Student: The target is the PsrA tetracyclin repressor-like C-terminal domain-containing protein from Novosphingobium sp.

Target sequence: MLDRADRTVERWIGAMMECCPAFTREDAIWAFSFMIGAIYSWQLIDHRYDRMIGAKSSQTMDRVNADIVEFCCSGIHAMAALRTPRA

Starting binder: PSLEEKLDFVKNMKPKSLEELLEYFVDKIQRFNKFGPPYLAFAIKEKDENGKEKYYFVVFNLFDPNDYYEEEFDSLDDFVEFLREKGLLPRP

Co-folded model of the target and the binder:
Amino acid sequence: MLDRADRTVERWIGAMMECCPAFTREDAIWAFSFMIGAIYSWQLIDHRYDRMIGAKSSQTMDRVNADIVEFCCSGIHAMAALRTPRA
Amino acid sequence: PSLEEKLDFVKNMKPKSLEELLEYFVDKIQRFNKFGPPYLAFAIKEKDENGKEKYYFVVFNLFDPNDYYEEEFDSLDDFVEFLREKGLLPRP
Repeated sequence: MLDRADRTVERWIGAMMECCPAFTREDAIWAFSFMIGAIYSWQLIDHRYDRMIGAKSSQTMDRVNADIVEFCCSGIHAMAALRTPRA
Repeated sequence: PSLEEKLDFVKNMKPKSLEELLEYFVDKIQRFNKFGPPYLAFAIKEKDENGKEKYYFVVFNLFDPNDYYEEEFDSLDDFVEFLREKGLLPRP
């Protein structure tokens, strides 16, 4: 029996496949997984980024999220291009 | 603009592009995920079988289907107050 979270995840996967017709269901799941990983990386190691930058980061959550969207969008388009049949 | 419009809990997402889908995911769904790994959280609006709007805040564990939590609200005002108290409602 699917709960509300399961049904919502299925809607996310379906929407990804509609946006990227070359994707299998598995491709769509990986695409979301990579985006989730990017979000988690920000949440887990934020203080280390300041140390690596050598100064306190000027990033806000809104800016990080916008950058994640743009980064992942480009990467997922590349994934879809690799799965487009060759002539 | 009404408070409901500002929160934009669109249930039936029909994105026209990958960018719109990812923006929707981050802006409308994942923005509420303040719990970190292994959790995802989202807020959603759904109609019941009588057509009444219900509001849900859902938190689930990616690795443990039994580690699941949700709150249901009958009114937007109660839902907004809940989100505000959790620090999840964006300020103007």

All structures and binding effects here are computed predictions, not experimental measurements.

The first mutant combines R31H and F60W. Binder R31 has no steady target contact, while F60 rests against target A5 and V9. Do these edits disrupt association?

Tutor: Yes, association is predicted to be disrupted. H31 makes no steady contact, W60 keeps the same partners, and binder L40 loses target Y40. Tryptophan may be too bulky here, but the two edits cannot be separated.

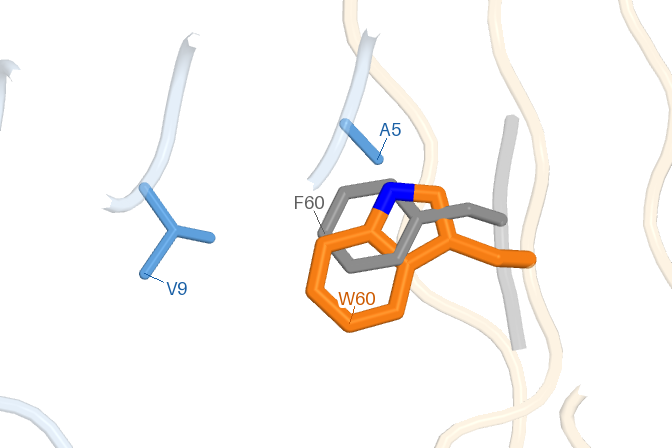
F60W beside target A5 and V9, with the old side chain gray, the new one orange and target residues blue. Dashes in these pictures mark polar contacts in a single prediction; the text goes by what most predictions agree on, which may be fewer bonds.

Student: Binder E23 touches target V69, and E46 forms a salt bridge with target R4. Do E23Q and E46M together reduce affinity?

Tutor: Yes, predicted affinity falls sharply, and the mutant has no reliable placement on the target. Both edits remove a negative charge. Losing the salt bridge is a plausible cause, though E23Q could contribute.

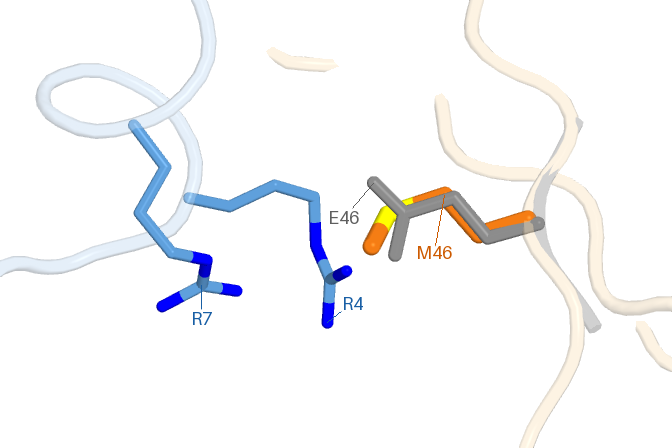
E46M near target R4 and R7, with the mutant overlaid on the earlier design's pose.

Student: Binder L18 nestles among target M16, C19, C20, C73, I76 and H77, while I29 has no steady partner. Explain whether L18P with I29A gains or loses affinity.

Tutor: It loses predicted affinity. The pose shifts, P18 no longer reaches target M16 or C20, and A29 only grazes target Y40. Proline is shorter than leucine and can distort a helix, which may explain the loss, though neither edit is isolated.

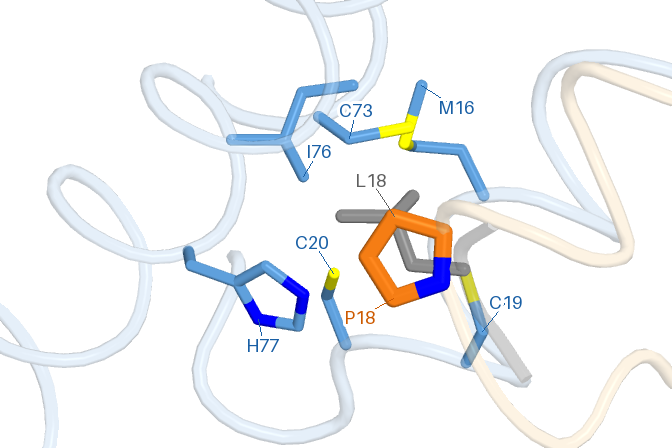
L18P among target M16, C19, C20, C73, I76 and H77.

Student: Binder L40 lies against target I36 and Y40. If I order L40I, should it bind better or worse than the best design so far?

Tutor: Neither; the prediction is about the same. Isoleucine keeps both partners and adds target W12. This strand position seems to accept either of these similarly sized hydrophobic side chains. The starting design stays.

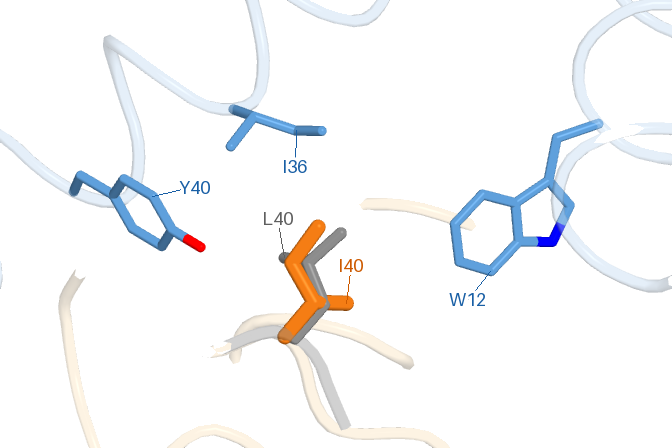
L40I with target W12, I36 and Y40.

Student: Binder F25 sits against target W12, F32, M35 and I36. Tell me whether F25H affects binding.

Tutor: It seems to: predicted binding weakens. Histidine keeps target W12 and M35 but loses F32 and I36. A smaller, more polar ring probably fills this oily patch less well, and contacts gained elsewhere do not compensate.

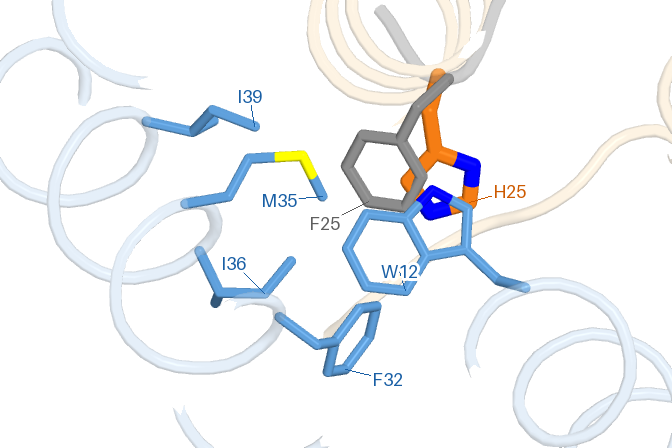
F25H with target W12, F32, M35, I36 and I39.

Student: Back to binder F60, which touches target A5 and V9. Gain, loss or no change from F60H?

Tutor: A predicted loss. H60 retains target A5 but lets go of V9. Those nonpolar side chains probably prefer phenylalanine to a polar ring. Its size may suit them too, given the earlier mutant containing tryptophan.

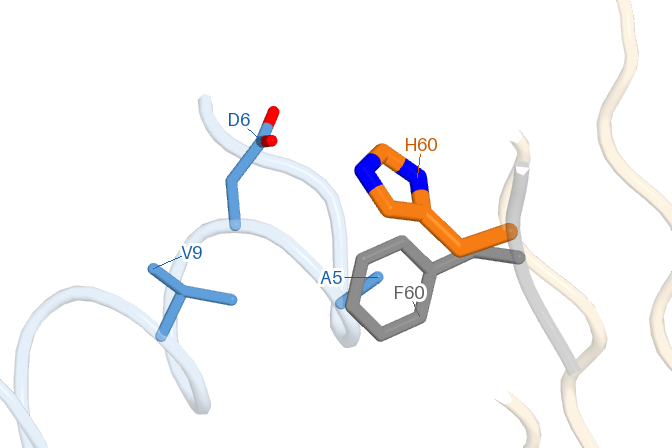
F60H beside target A5, D6 and V9.

Student: Binder K34 is in a loop, without a steady target contact. Does K34Q disrupt association?

Tutor: No, modelled association is essentially unaffected. Q34 finds no steady partner either, so the charge here seems to matter little. Other contacts come and go without a net benefit, and the edit is not kept.

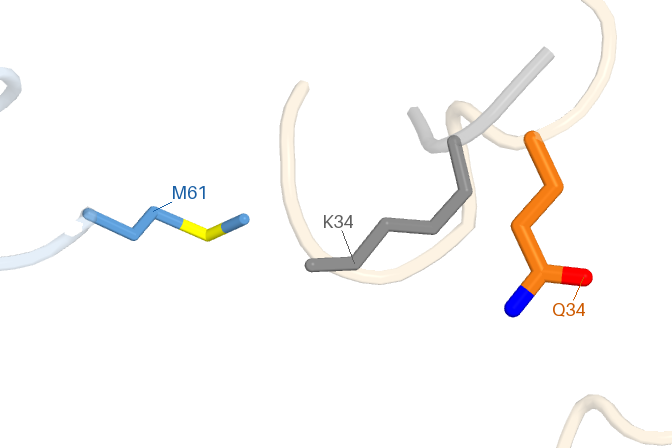
K34Q near target M61.

Student: Binder E19 just brushes target V69 and C73, and Y56 leans on target R4. Do E19R and Y56F together reduce affinity?

Tutor: No, predicted affinity seems steady. R19 forms a salt bridge with target E70, and F56 still lies against R4. An exposed salt bridge may add little because water competes for both charges, or the edits may offset each other. Neither is kept.

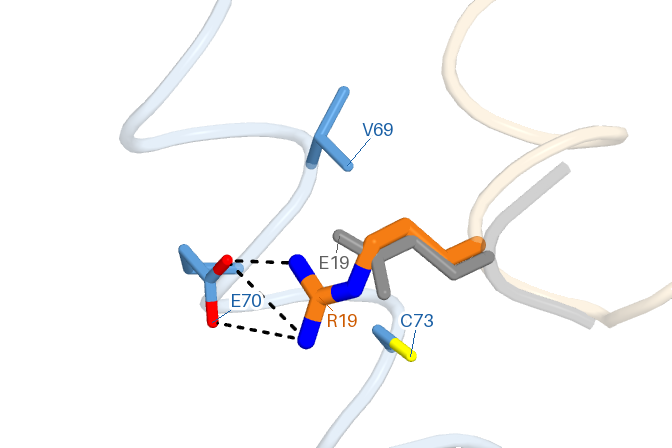
E19R with target V69, E70 and C73.

Student: Binder R31 has no steady target partner. Explain whether R31Y gains or loses affinity against the best design so far.

Tutor: It gains predicted affinity, and this becomes the best design so far. Y31 makes no steady contact itself, so direct contacts do not explain the gain. Elsewhere, binder M13 picks up target R11 and A15, and binder L21 picks up W12, hinting at an indirect effect on how the binder sits.

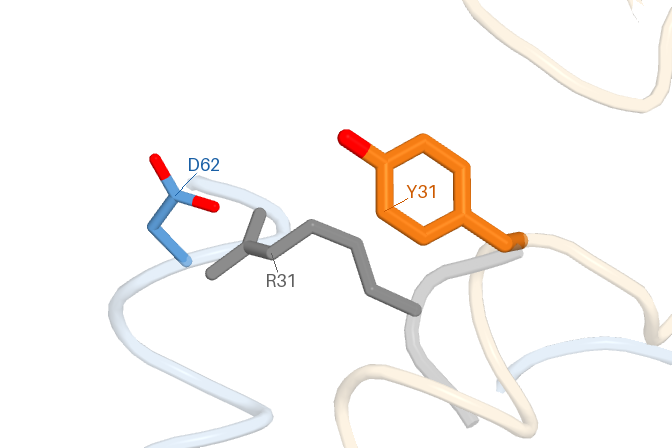
R31Y near target D62.

Student: Binder L21 touches target W12, A15, M16 and C19, while E46 now bridges to target R4 and R7. If I order L21A with E46D, should it bind better or worse than the R31Y design?

Tutor: Worse; predicted binding drops. A21 has no steady contact, whereas D46 keeps both salt bridges. That points toward the hydrophobic surface lost with leucine, although the edits are not tested separately.

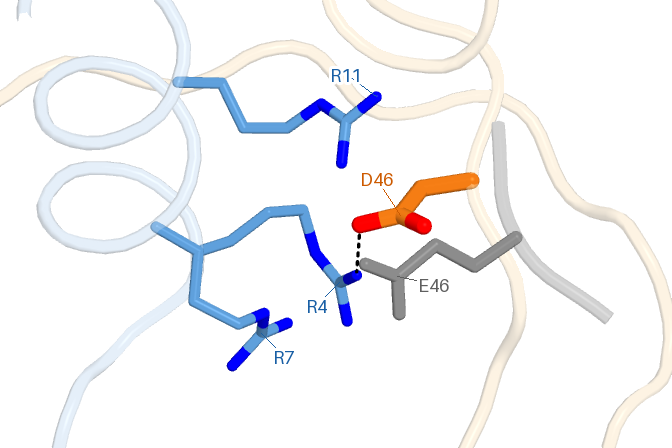
E46D with target R4, R7 and R11.

Student: Binder L18 still sits among target M16, C19, C20, C73, I76 and H77. Tell me whether L18M affects binding.

Tutor: It seems to: computed binding weakens. Methionine loses target C20 and H77. It is hydrophobic too, so shape probably matters: branched leucine seems to fill this pocket better than either flexible methionine or short proline.

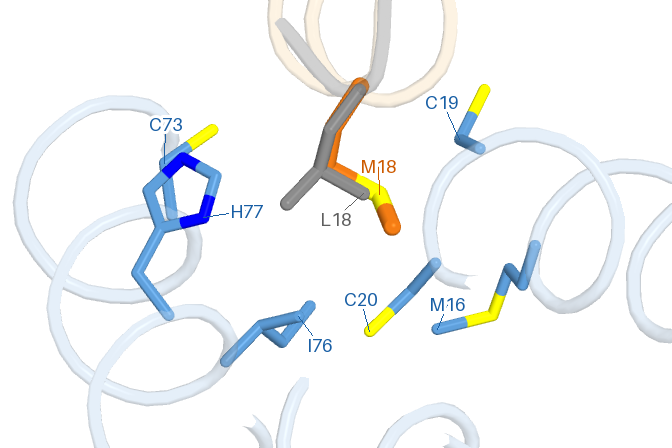
L18M among target M16, C19, C20, C73, I76 and H77.

Student: In the best design so far, binder I29 touches target I39, and L40 touches target I36. Gain, loss or no change from I29G with L40I?

Tutor: A predicted gain, and both edits are carried forward. G29 scarcely reaches target I39, and I40 keeps I36. Binder F32 gains a backbone hydrogen bond to target Q43, and binder V26 reaches I68. Glycine may let the loop settle differently. L40I alone was neutral, but in the starting design, so the credit remains uncertain.

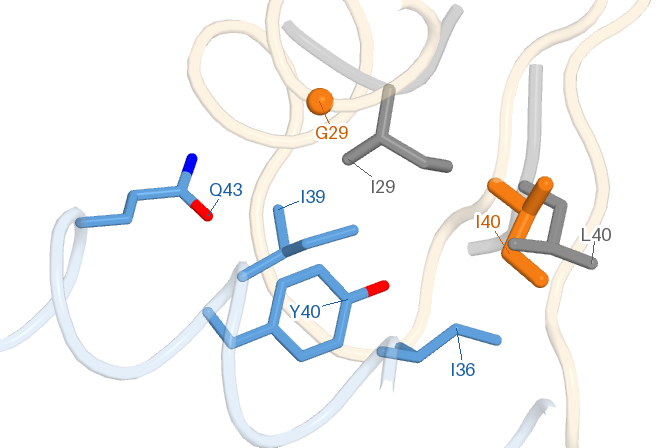
I29G and L40I with target I36, I39, Y40 and Q43.

Student: Binder V59 is on a strand and has no steady target contact. Does V59I disrupt association?

Tutor: No, association is predicted to be unaffected. I59 also stays clear of the target, so its extra carbon probably has nothing to offer the interface. Valine stays.

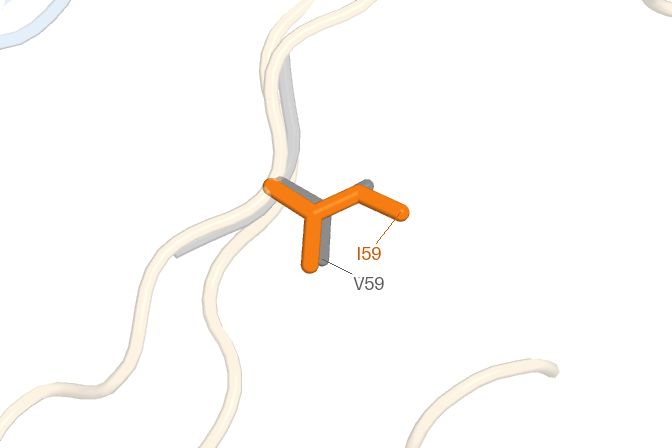
V59I, with no target residue close enough to draw.

Student: Binder F35, in a loop, also lacks a steady target partner. Does F35M reduce affinity?

Tutor: No, computed affinity seems steady. M35 makes no lasting contact, and exchanging hydrophobic residues away from the target appears to matter little here. Phenylalanine stays.

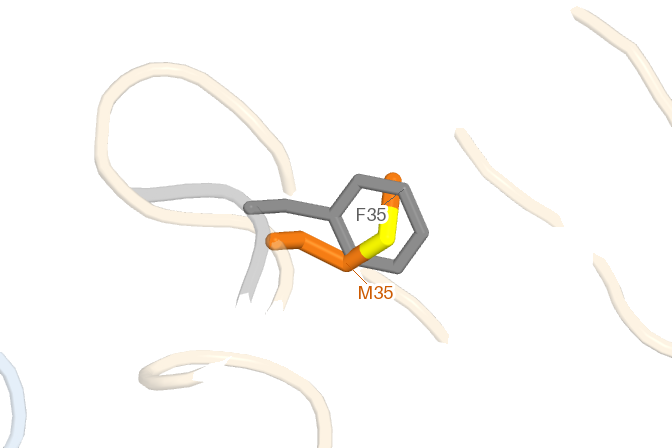
F35M, with no target residue near enough to show.

Student: Binder I44 rests against target R4 and T8. Explain whether I44F gains or loses affinity.

Tutor: It loses a great deal of predicted affinity. F44 keeps target R4 but loses T8. Binder M13 and P15 lose target A15, and the backbone hydrogen bond from binder F32 to Q43 disappears. The large ring may fit poorly against this helix and unsettle distant contacts.

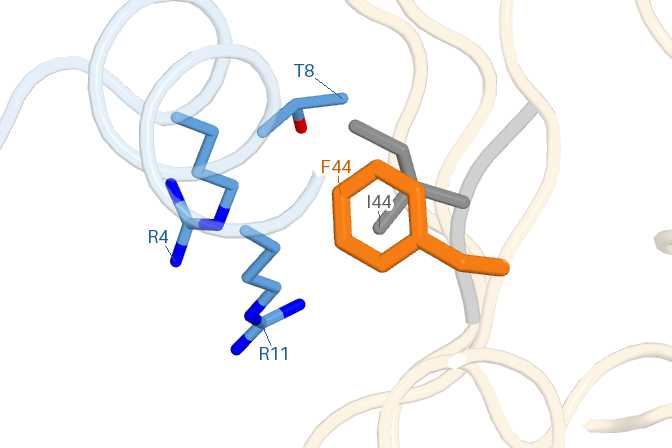
I44F with target R4, T8 and R11.

Student: Binder V58 only skims target R4 and A5. If I order V58L, should it bind better or worse than the best design so far?

Tutor: Better; predicted binding improves, and V58L is carried forward. L58 settles against target R4, although binder F42 loses V9. Leucine's extra reach probably lets it meet the nonpolar stretch of the arginine side chain.

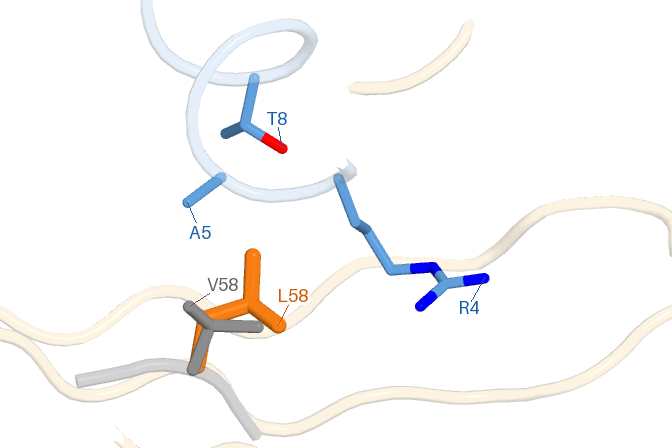
V58L with target R4, A5 and T8.

Student: Binder E19 grazes target V69 and C73, while E46 now forms salt bridges with target R4, R7 and R11. Tell me whether E19D with E46R affects binding.

Tutor: It seems to: predicted binding weakens drastically, and no dependable pose emerges. Arginine at 46 would face a cluster of like charges, so repulsion is the likely cause, though E19D is not ruled out. Both mutants that remove the acid at 46 lose their pose, while the one with aspartate keeps its bridges.

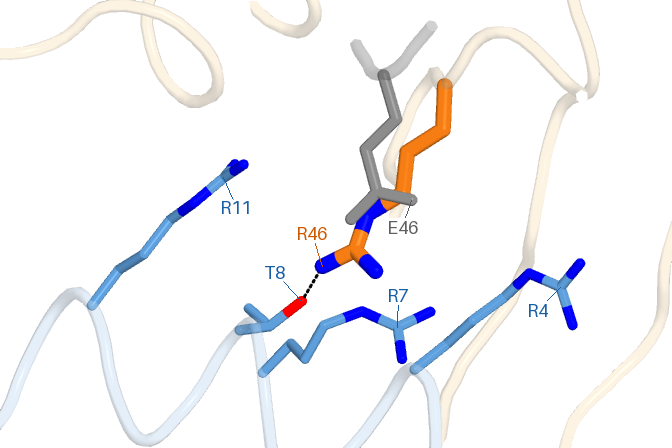
E46R near target R4, R7, T8 and R11.

Student: Binder M13 lies against target R11, W12 and A15, and I44 touches target R4. Gain, loss or no change from M13Q with I44L?

Tutor: A large predicted loss. Q13 has no steady contact, and L44 touches target T8 instead of R4. Binder K11 also comes close to the like-charged target R11. Polar glutamine probably suits the W12 surface poorly, but position 44 was sensitive before, so either edit could be responsible.

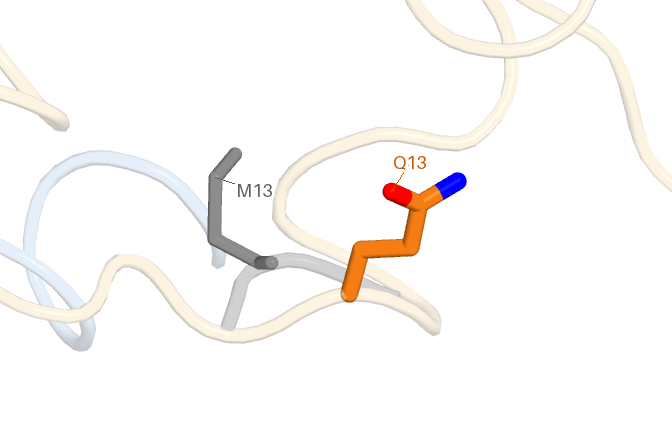
M13Q, with the old binder overlaid on the new pose and no target residue close enough to draw.

Student: Which design is best overall?

Tutor: The one carrying I29G, R31Y, L40I and V58L. It is predicted to bind far better than the start, with a confidently modelled interface.

Final sequence: PSLEEKLDFVKNMKPKSLEELLEYFVDKGQYFNKFGPPYIAFAIKEKDENGKEKYYFLVFNLFDPNDYYEEEFDSLDDFVEFLREKGLLPRP

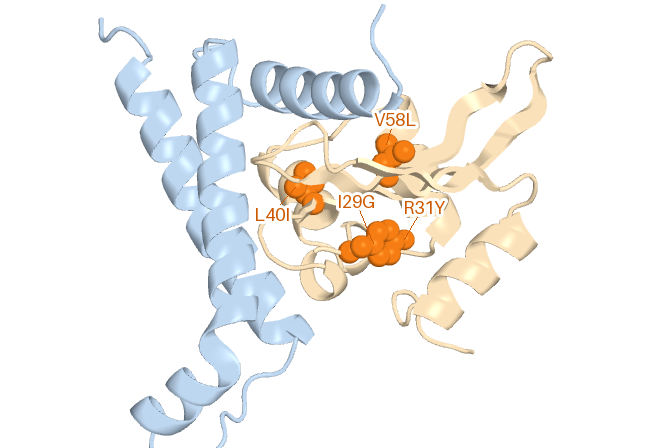
The final complex, with the target pale blue, the binder pale orange and the changed side chains as orange spheres.

Student: What does this target want from a binder?

Tutor: The predictions favor a hydrophobic helix face: binder L18 in the pocket around target C19, C73 and I76, L21 against A15 and M16, and F25 against W12, F32, M35 and I36. Binder L22 and V26 extend that face, though neither is edited, and M13 helps cover target W12.

On the strands, they favor an acid at binder 46 facing target R4, R7 and R11, with isoleucine at 44 and leucine at 58 against R4, and phenylalanine at 60 against V9. In the loop, they favor tyrosine at 31 and, alongside I40, glycine at 29, probably for indirect reasons.

The predictions argue against polar or smaller replacements in the hydrophobic contacts, methionine at 18, a bulky ring at 44, and removing or reversing the negative charge at 46.